Interviewer: The target is an ArsR/SmtB family metalloregulator transcription factor from a Demequina species: MDPELEAQLLTQERDARLWAALSHPARRAVLEWLDVGPATATDLAGSISARFGVRRSRASQHLRALAAAGLVRVIHDGSERWYAIADDAALPVARWLRDRGLISERGEGR

The starting design is an 80-residue minibinder: DDDDDDDALQAILSLFGMSPEEFRERLRKLIDYLEDYLSGSSSPPKSFLSNRQAVLFVALLYSQNPGAFVKLIKKVKEDE

Co-folded model of the target and the binder:
């Protein structure tokens, strides 16, 4: 496979995963809740289930989708898993916008 | 084109409960933040918290209408 074509396909898959993760109101709500700080997987799943009327297995799928998209990270602390906003969660979005000419790096070309 | 932008804008304004001027100001601040972030400039401490809100804001705008979102970004950058 052409290396440039392979890189384009991998970028397309990454972008699709990012936007799929961000398109669901439950996953956006999780990001809002984590804005104030980390929370346990148990608390998040309970909040998702209560707010959106879904089973815990579905709530867990939402959390995994956010992690797979790089928007949150999992922290293991004893018997609990904590979720937090990834330190670089804005980078994939900013890069997506830059690749389409919608924003630019300040001081481009230096 | 203007009609599509207006429909998407009205849906977003309704969702956030804000005026058109308030929305444009927030979107300009978001664009500025992301451009600084890409350049590797030092972020003020408030920008880190705004980073999480920026991700949520962009996600919500994009999920409503991706094509209209792109047009709104371009329009905001034109109107300096």
């Amino acid at each position: 496979m052409d290396p440039e074509l392979e890189a384009q396909l991998l970028t397309q898959e990454r972008d699709a995963r990012l936007w799929a993760a961000l398109s669901h109101p439950a996953r956006r709500a999780v990001l809002e809740w984590l804005d104030v700080g980390p929370a346990t997987a148990t608390d998040l799943a309970g909040s998702i289930s209560a707010r959106f009327g879904v089973r815990r297995s579905r709530a867990s799928q939402h959390l995994r989708a956010l992690a797979a998209a790089g928007l949150v990270r999992v922290i293991h602390d004893g018997s609990e898993r904590w979720y937090a906003i990834a330190d670089d969660a804005a980078l994939p979005v900013a890069r997506w916008l830059r690749d389409r000419g919608l924003i630019s790096e300040r001081g481009e070309g230096r | 084109d203007d009609d599509d932008d207006d429909d998407a804008l009205q849906a977003i304004l309704s969702l956030f409960g804000m005026s058109p001027e308030e929305f444009r100001e927030r979107l300009r601040k978001l664009i500025d933040y992301l451009e600084d972030y890409l350049s590797g400039s030092s972020s003020p401490p408030k920008s880190f918290l705004s980073n999480r809100q920026a991700v949520l804001f962009v996600a919500l705008l994009y999920s409503q209408n991706p094509g209209a979102f792109v047009k709104l970004i371009k329009k905001v950058k034109e109107d300096e």

What is the site like?

Designer: It is mostly helical. The target offers hydrophobic side chains such as W19, L22, L31, A90, L91 and W96, charged ones such as E32 and D35, and a loop spanning L102 to R106. Every structure and binding outcome here is a computational prediction, with nothing measured.

Interviewer: The starting design is our reference. What does L49S do in the binder's loop?

Designer: The reference has no reliable docked position, so L49 has no assignable partners. Predicted binding is unchanged. The serine only grazes target D35, and the substitution is set aside.

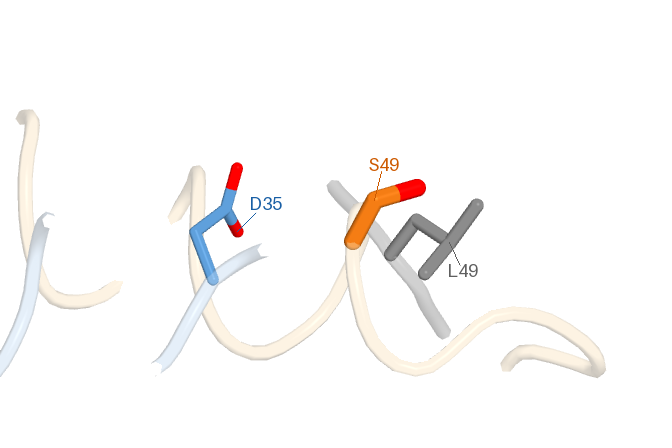
L49S near target D35, with the old side chain gray, the new one orange and target residues blue. The close-ups each come from a single predicted structure, whose polar contacts are dashed; the text follows the consensus of the predictions, so the two can differ.

Interviewer: What about L38V in the binder's second helix, with its third helix changed too: L38V+A59Q+Y62R?

Designer: The original residues' contacts are likewise unknown. This step reduces predicted binding. The variant has no dependable placement either, so the loss cannot be traced to any one substitution.

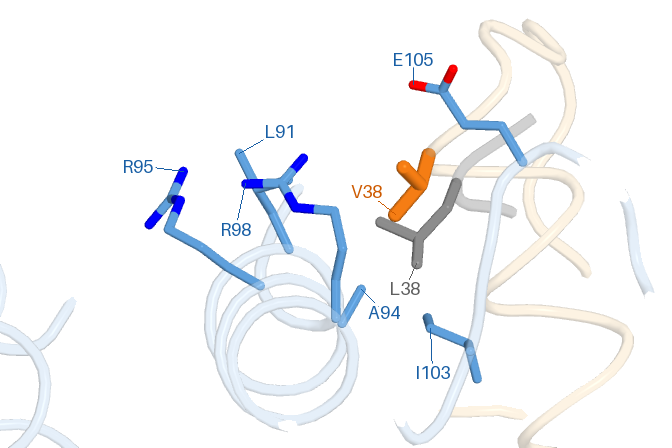
L38V with target L91, A94, R95, R98, I103 and E105.

Interviewer: And S39M, in the second helix?

Designer: S39 has no established partner. With methionine, predicted binding is reduced. Docking remains uncertain, so contacts offer no explanation.

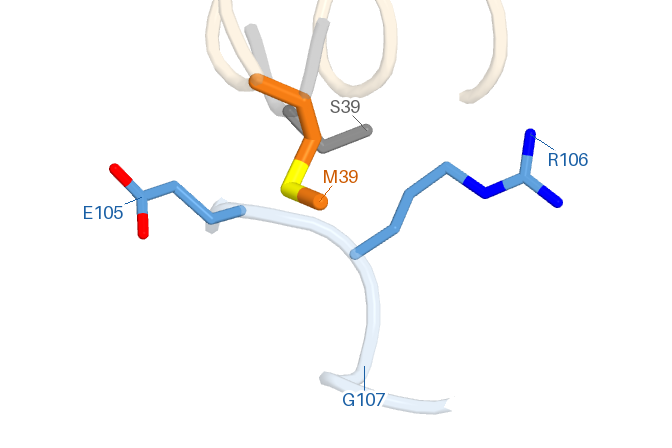
S39M with target E105, R106 and G107.

Interviewer: How does F48R fare in the loop?

Designer: What F48 touches is unknown. Predicted binding stays about level, and the arginine finds no lasting hold on the target.

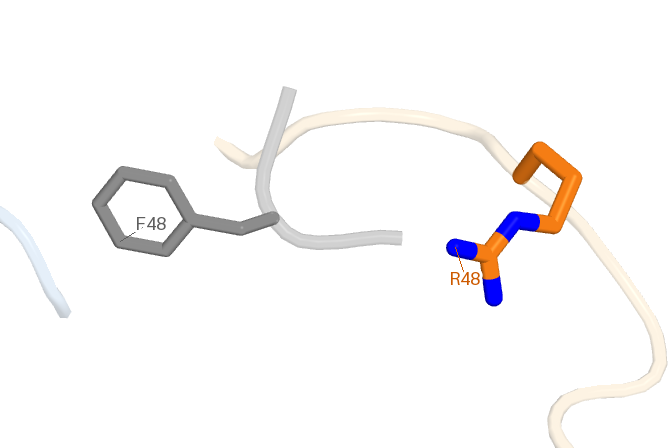
F48R, with the old binder overlaid on the new pose and no target residue close enough to draw.

Interviewer: What happens with N51V, in the third helix?

Designer: N51 cannot be placed against the target either. Exchanging its polar amide for valine leaves predicted binding unchanged and the placement unresolved.

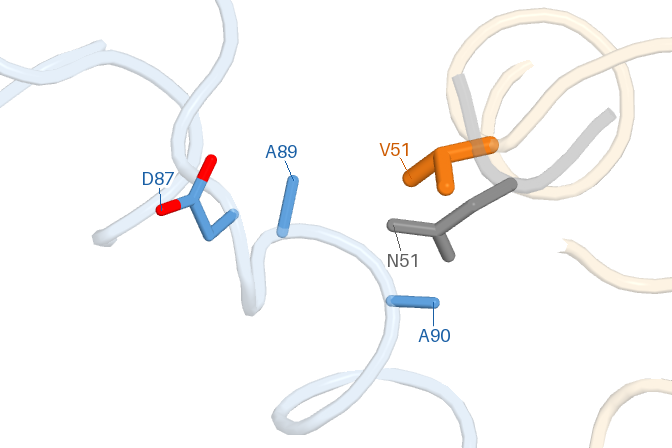
N51V with target D87, A89 and A90.

Interviewer: What comes of D36Q+Y37F+S63H?

Designer: Again, the old residues have no trustworthy contacts. Predicted binding is essentially unchanged. The binder's F37 rests against target D88, A90 and L91, while Q36 and H63 make no consistent contact. The starting design remains the reference.

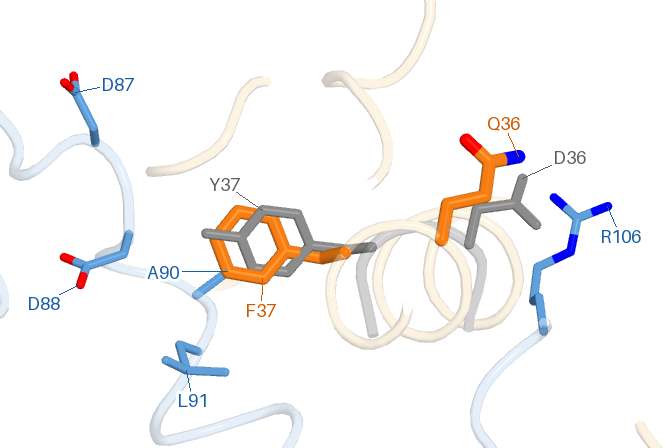
Y37F and D36Q with target D87, D88, A90, L91 and R106.

Interviewer: And the charge reversal E35K?

Designer: The binder's E35 has no defined partners in this reference. Predicted binding is reduced. Lysine might be unwelcome near the target's arginines, but without a settled complex that is speculation.

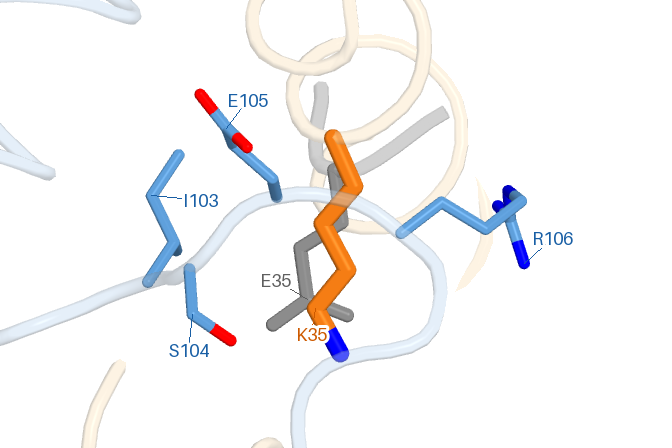
E35K with target I103, S104, E105 and R106.

Interviewer: What does Y37V do?

Designer: The tyrosine's contacts are unknown. Predicted binding is greatly improved, and this becomes the reference. The binder's V37 nestles against target A90 and L91. A compact hydrophobic side chain probably lets the helix sit closer than a ring does, consistent with the lack of gain in the phenylalanine variant.

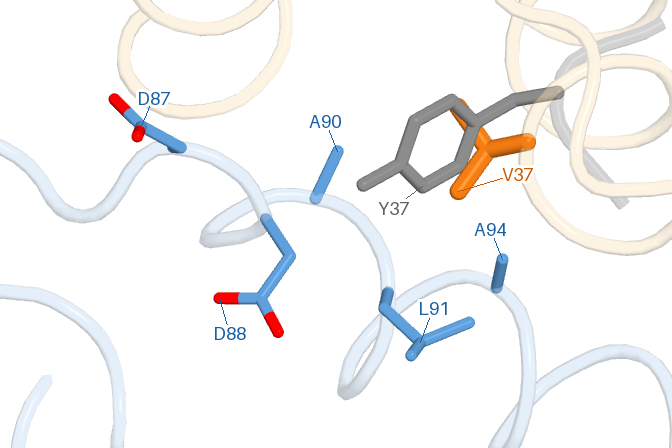
Y37V with target D87, D88, A90, L91 and A94.

Interviewer: On that background, what about R52V?

Designer: The binder's R52 lies against target D35 and I85, forming a salt bridge with D35 and a hydrogen bond to its backbone. Valine improves predicted binding and is carried forward. It contacts target L31, D35 and I85, suggesting that a snug nonpolar fit is worth more here than the charge pair.

Nearby, binder S50 gains a hydrogen bond to target D35, and binder V55 trades target A89 for L22. Binder N51 loses its hydrogen bonds to the backbone of target D87 and A90.

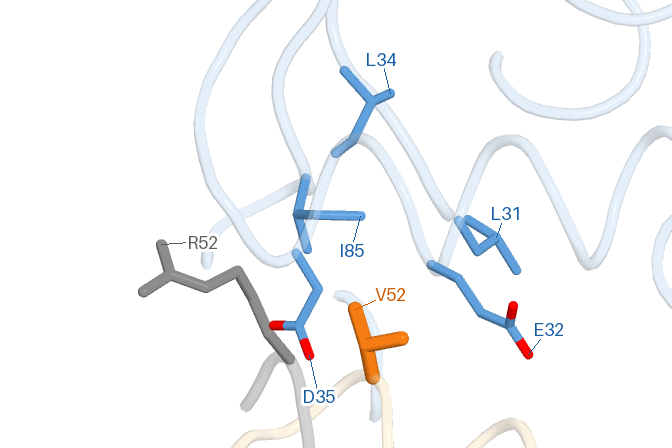
R52V with target L31, E32, L34, D35 and I85.

Interviewer: How does D32T+Y33V+L56M compare?

Designer: Binder D32 holds target R106 through a salt bridge and a backbone hydrogen bond. Binder Y33 leans on target A90, and binder L56 on target R28 and E32. Together, the substitutions reduce predicted binding.

T32 only brushes target R106, and V33 has no steady partner. M56 keeps the leucine's contacts and adds target L31, while binder N51 meets target A90 but loses its hydrogen bond to the A86 backbone. The lost charge pair may matter, though nothing isolates it.

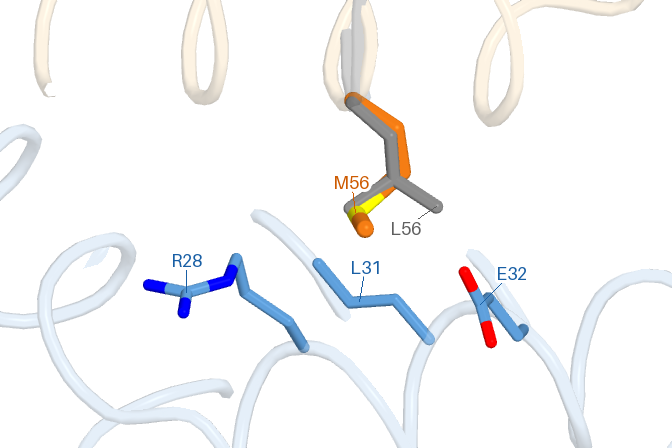
L56M with target R28, L31 and E32.

Interviewer: What about F23L+V70L+K75E?

Designer: Binder V70, in the fourth helix, touches target L102, whereas F23 and K75 have no persistent contact. Predicted binding is improved, and all three substitutions enter the reference.

L70 reaches target R100 as well as L102, although binder F69 loses target L97. L23 and E75 still make no steady contact. Leucine's longer reach is a plausible cause, but the other substitutions could act through the binder's fold or charge.

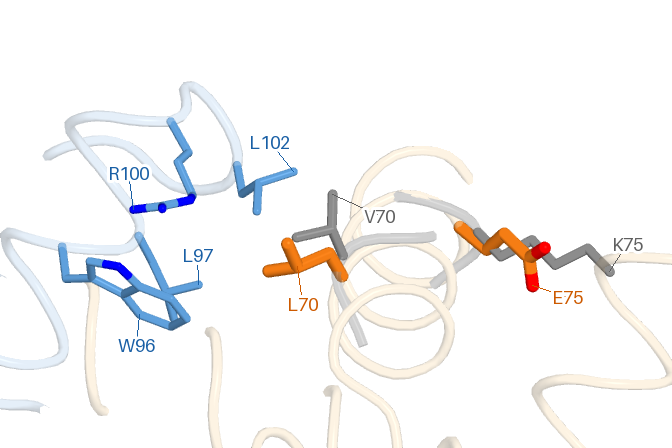
V70L and K75E with target W96, L97, R100 and L102.

Interviewer: And L34I+D36Q+K77T?

Designer: Binder L34 sits on target A94, binder D36 forms a salt bridge with target R106, and binder K77 skims target L102 and S104. Predicted binding is greatly reduced, and the complex loses its reliable arrangement. Removing the salt bridge or branching a side chain close to the helix backbone could contribute. D36Q also appears in an earlier combination that leaves predicted binding unchanged, but that reference has no settled interface to disrupt.

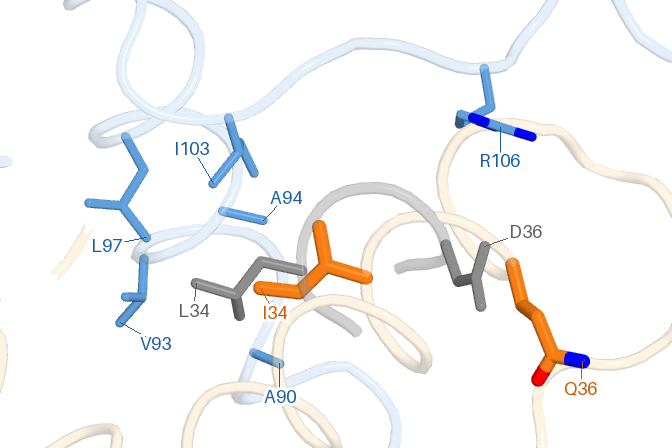
L34I and D36Q with target A90, V93, A94, L97, I103 and R106.

Interviewer: What does V52E do?

Designer: Binder V52 fits against target L31, D35 and I85. Glutamate brings a large reduction in predicted binding. It makes no lasting contact, probably because its negative charge suits neither the hydrophobic patch nor target D35.

The effect spreads: binder L38 loses target S104, binder N51 loses its bond to the target's A86 backbone, and binder F69 leaves target W96, which binder L70 now touches.

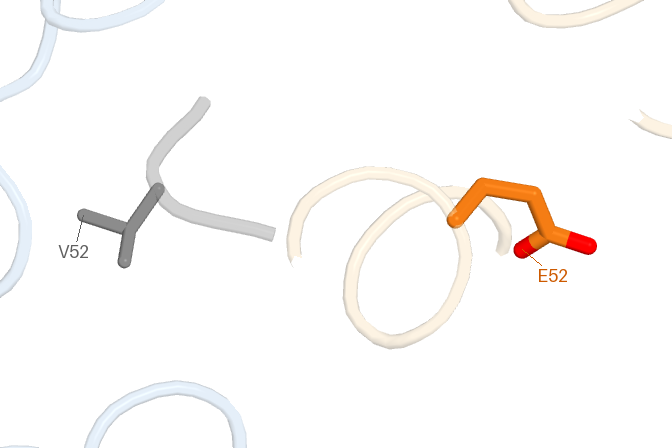
V52E, with the old binder overlaid on the new pose and no target residue close enough to draw.

Interviewer: And V52Y+A59M+Y62Q?

Designer: Besides that valine's contacts, binder A59 meets target W19 and L22, and binder Y62 lies against target W19 and W96. Predicted binding is sharply reduced, with no credible docking left. Larger residues at 52 and 59 may crowd the interface while glutamine removes aromatic packing, but their effects cannot be separated.

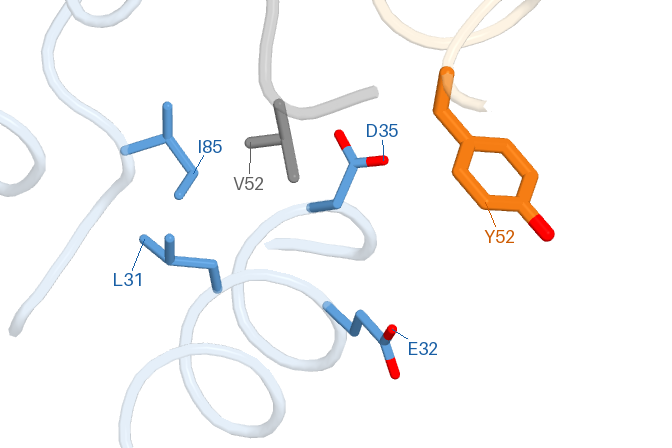
V52Y, overlaid on the earlier design's pose, with target L31, E32, D35 and I85.

Interviewer: How about E35L+V37L+A59M?

Designer: Binder E35 runs along target I103, S104 and R106, hydrogen bonding to the S104 backbone. Binder V37 covers target A90 and L91, and binder A59 faces target W19 and L22. The combination greatly reduces predicted binding and leaves the placement uncertain. Leucine at 35 cannot make a side-chain hydrogen bond, and the other substitutions add bulk where space may be tight. Any of them could be responsible.

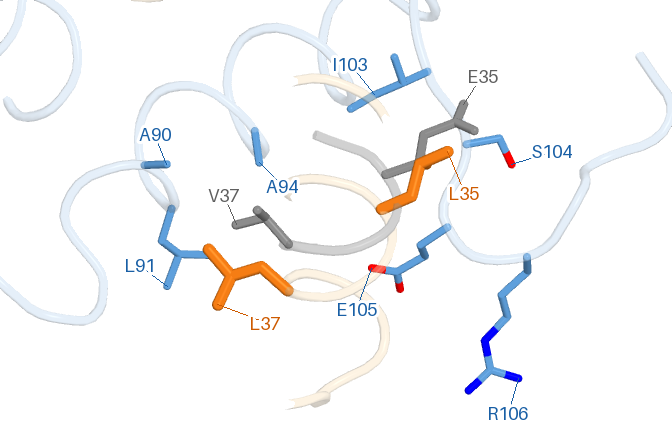
E35L and V37L with target A90, L91, A94, I103, S104, E105 and R106.

Interviewer: What happens with L70A?

Designer: Binder L70 touches target R100 and L102. With alanine, predicted binding is reduced. A70 keeps only target L102, and binder F69 loses target W96. Reach seems to matter here, since valine also falls short of R100.

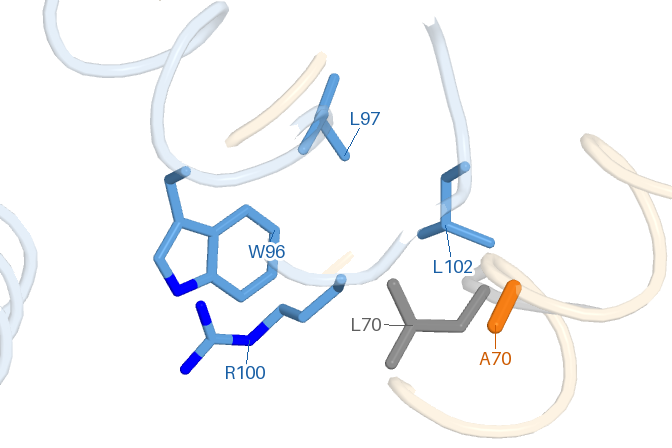
L70A with target W96, L97, R100 and L102.

Interviewer: Which design comes out best overall?

Designer: The one carrying F23L+Y37V+R52V+V70L+K75E. Its predicted binding is greatly improved over the start, with a confidently modelled interface.

Its sequence is: DDDDDDDALQAILSLFGMSPEELRERLRKLIDYLEDVLSGSSSPPKSFLSNVQAVLFVALLYSQNPGAFLKLIKEVKEDE

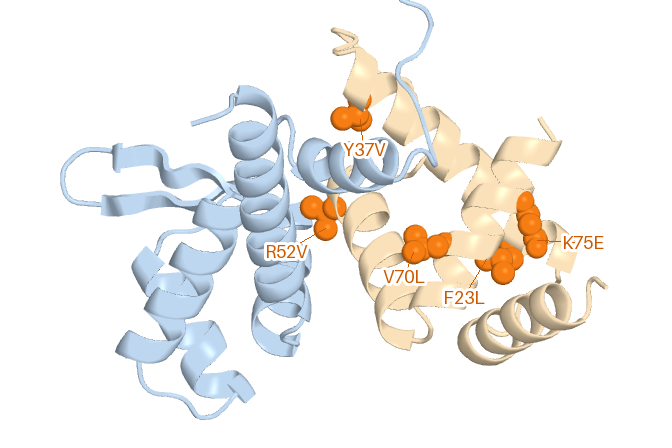
The final complex, with the target pale blue, the binder pale orange and side chains that differ from the start as orange spheres.

Interviewer: What does this target want from a binder?

Designer: The predictions most clearly favor compact hydrophobic residues at binder positions 37 and 52: valine against target A90 and L91, and valine against target L31 and I85. At binder position 70, they favor leucine's reach to target R100 and L102.

With less direct evidence, they favor keeping the binder's acidic D32, E35 and D36 beside target R106, and its L34 and L38 against the target helix carrying A94. The same goes for a small residue at 59 and an aromatic one at 62, both facing target W19.

They disfavor tyrosine at 37, charge at 52 and alanine at 70, along with combinations that enlarge the small interface residues or remove the acids beside target R106.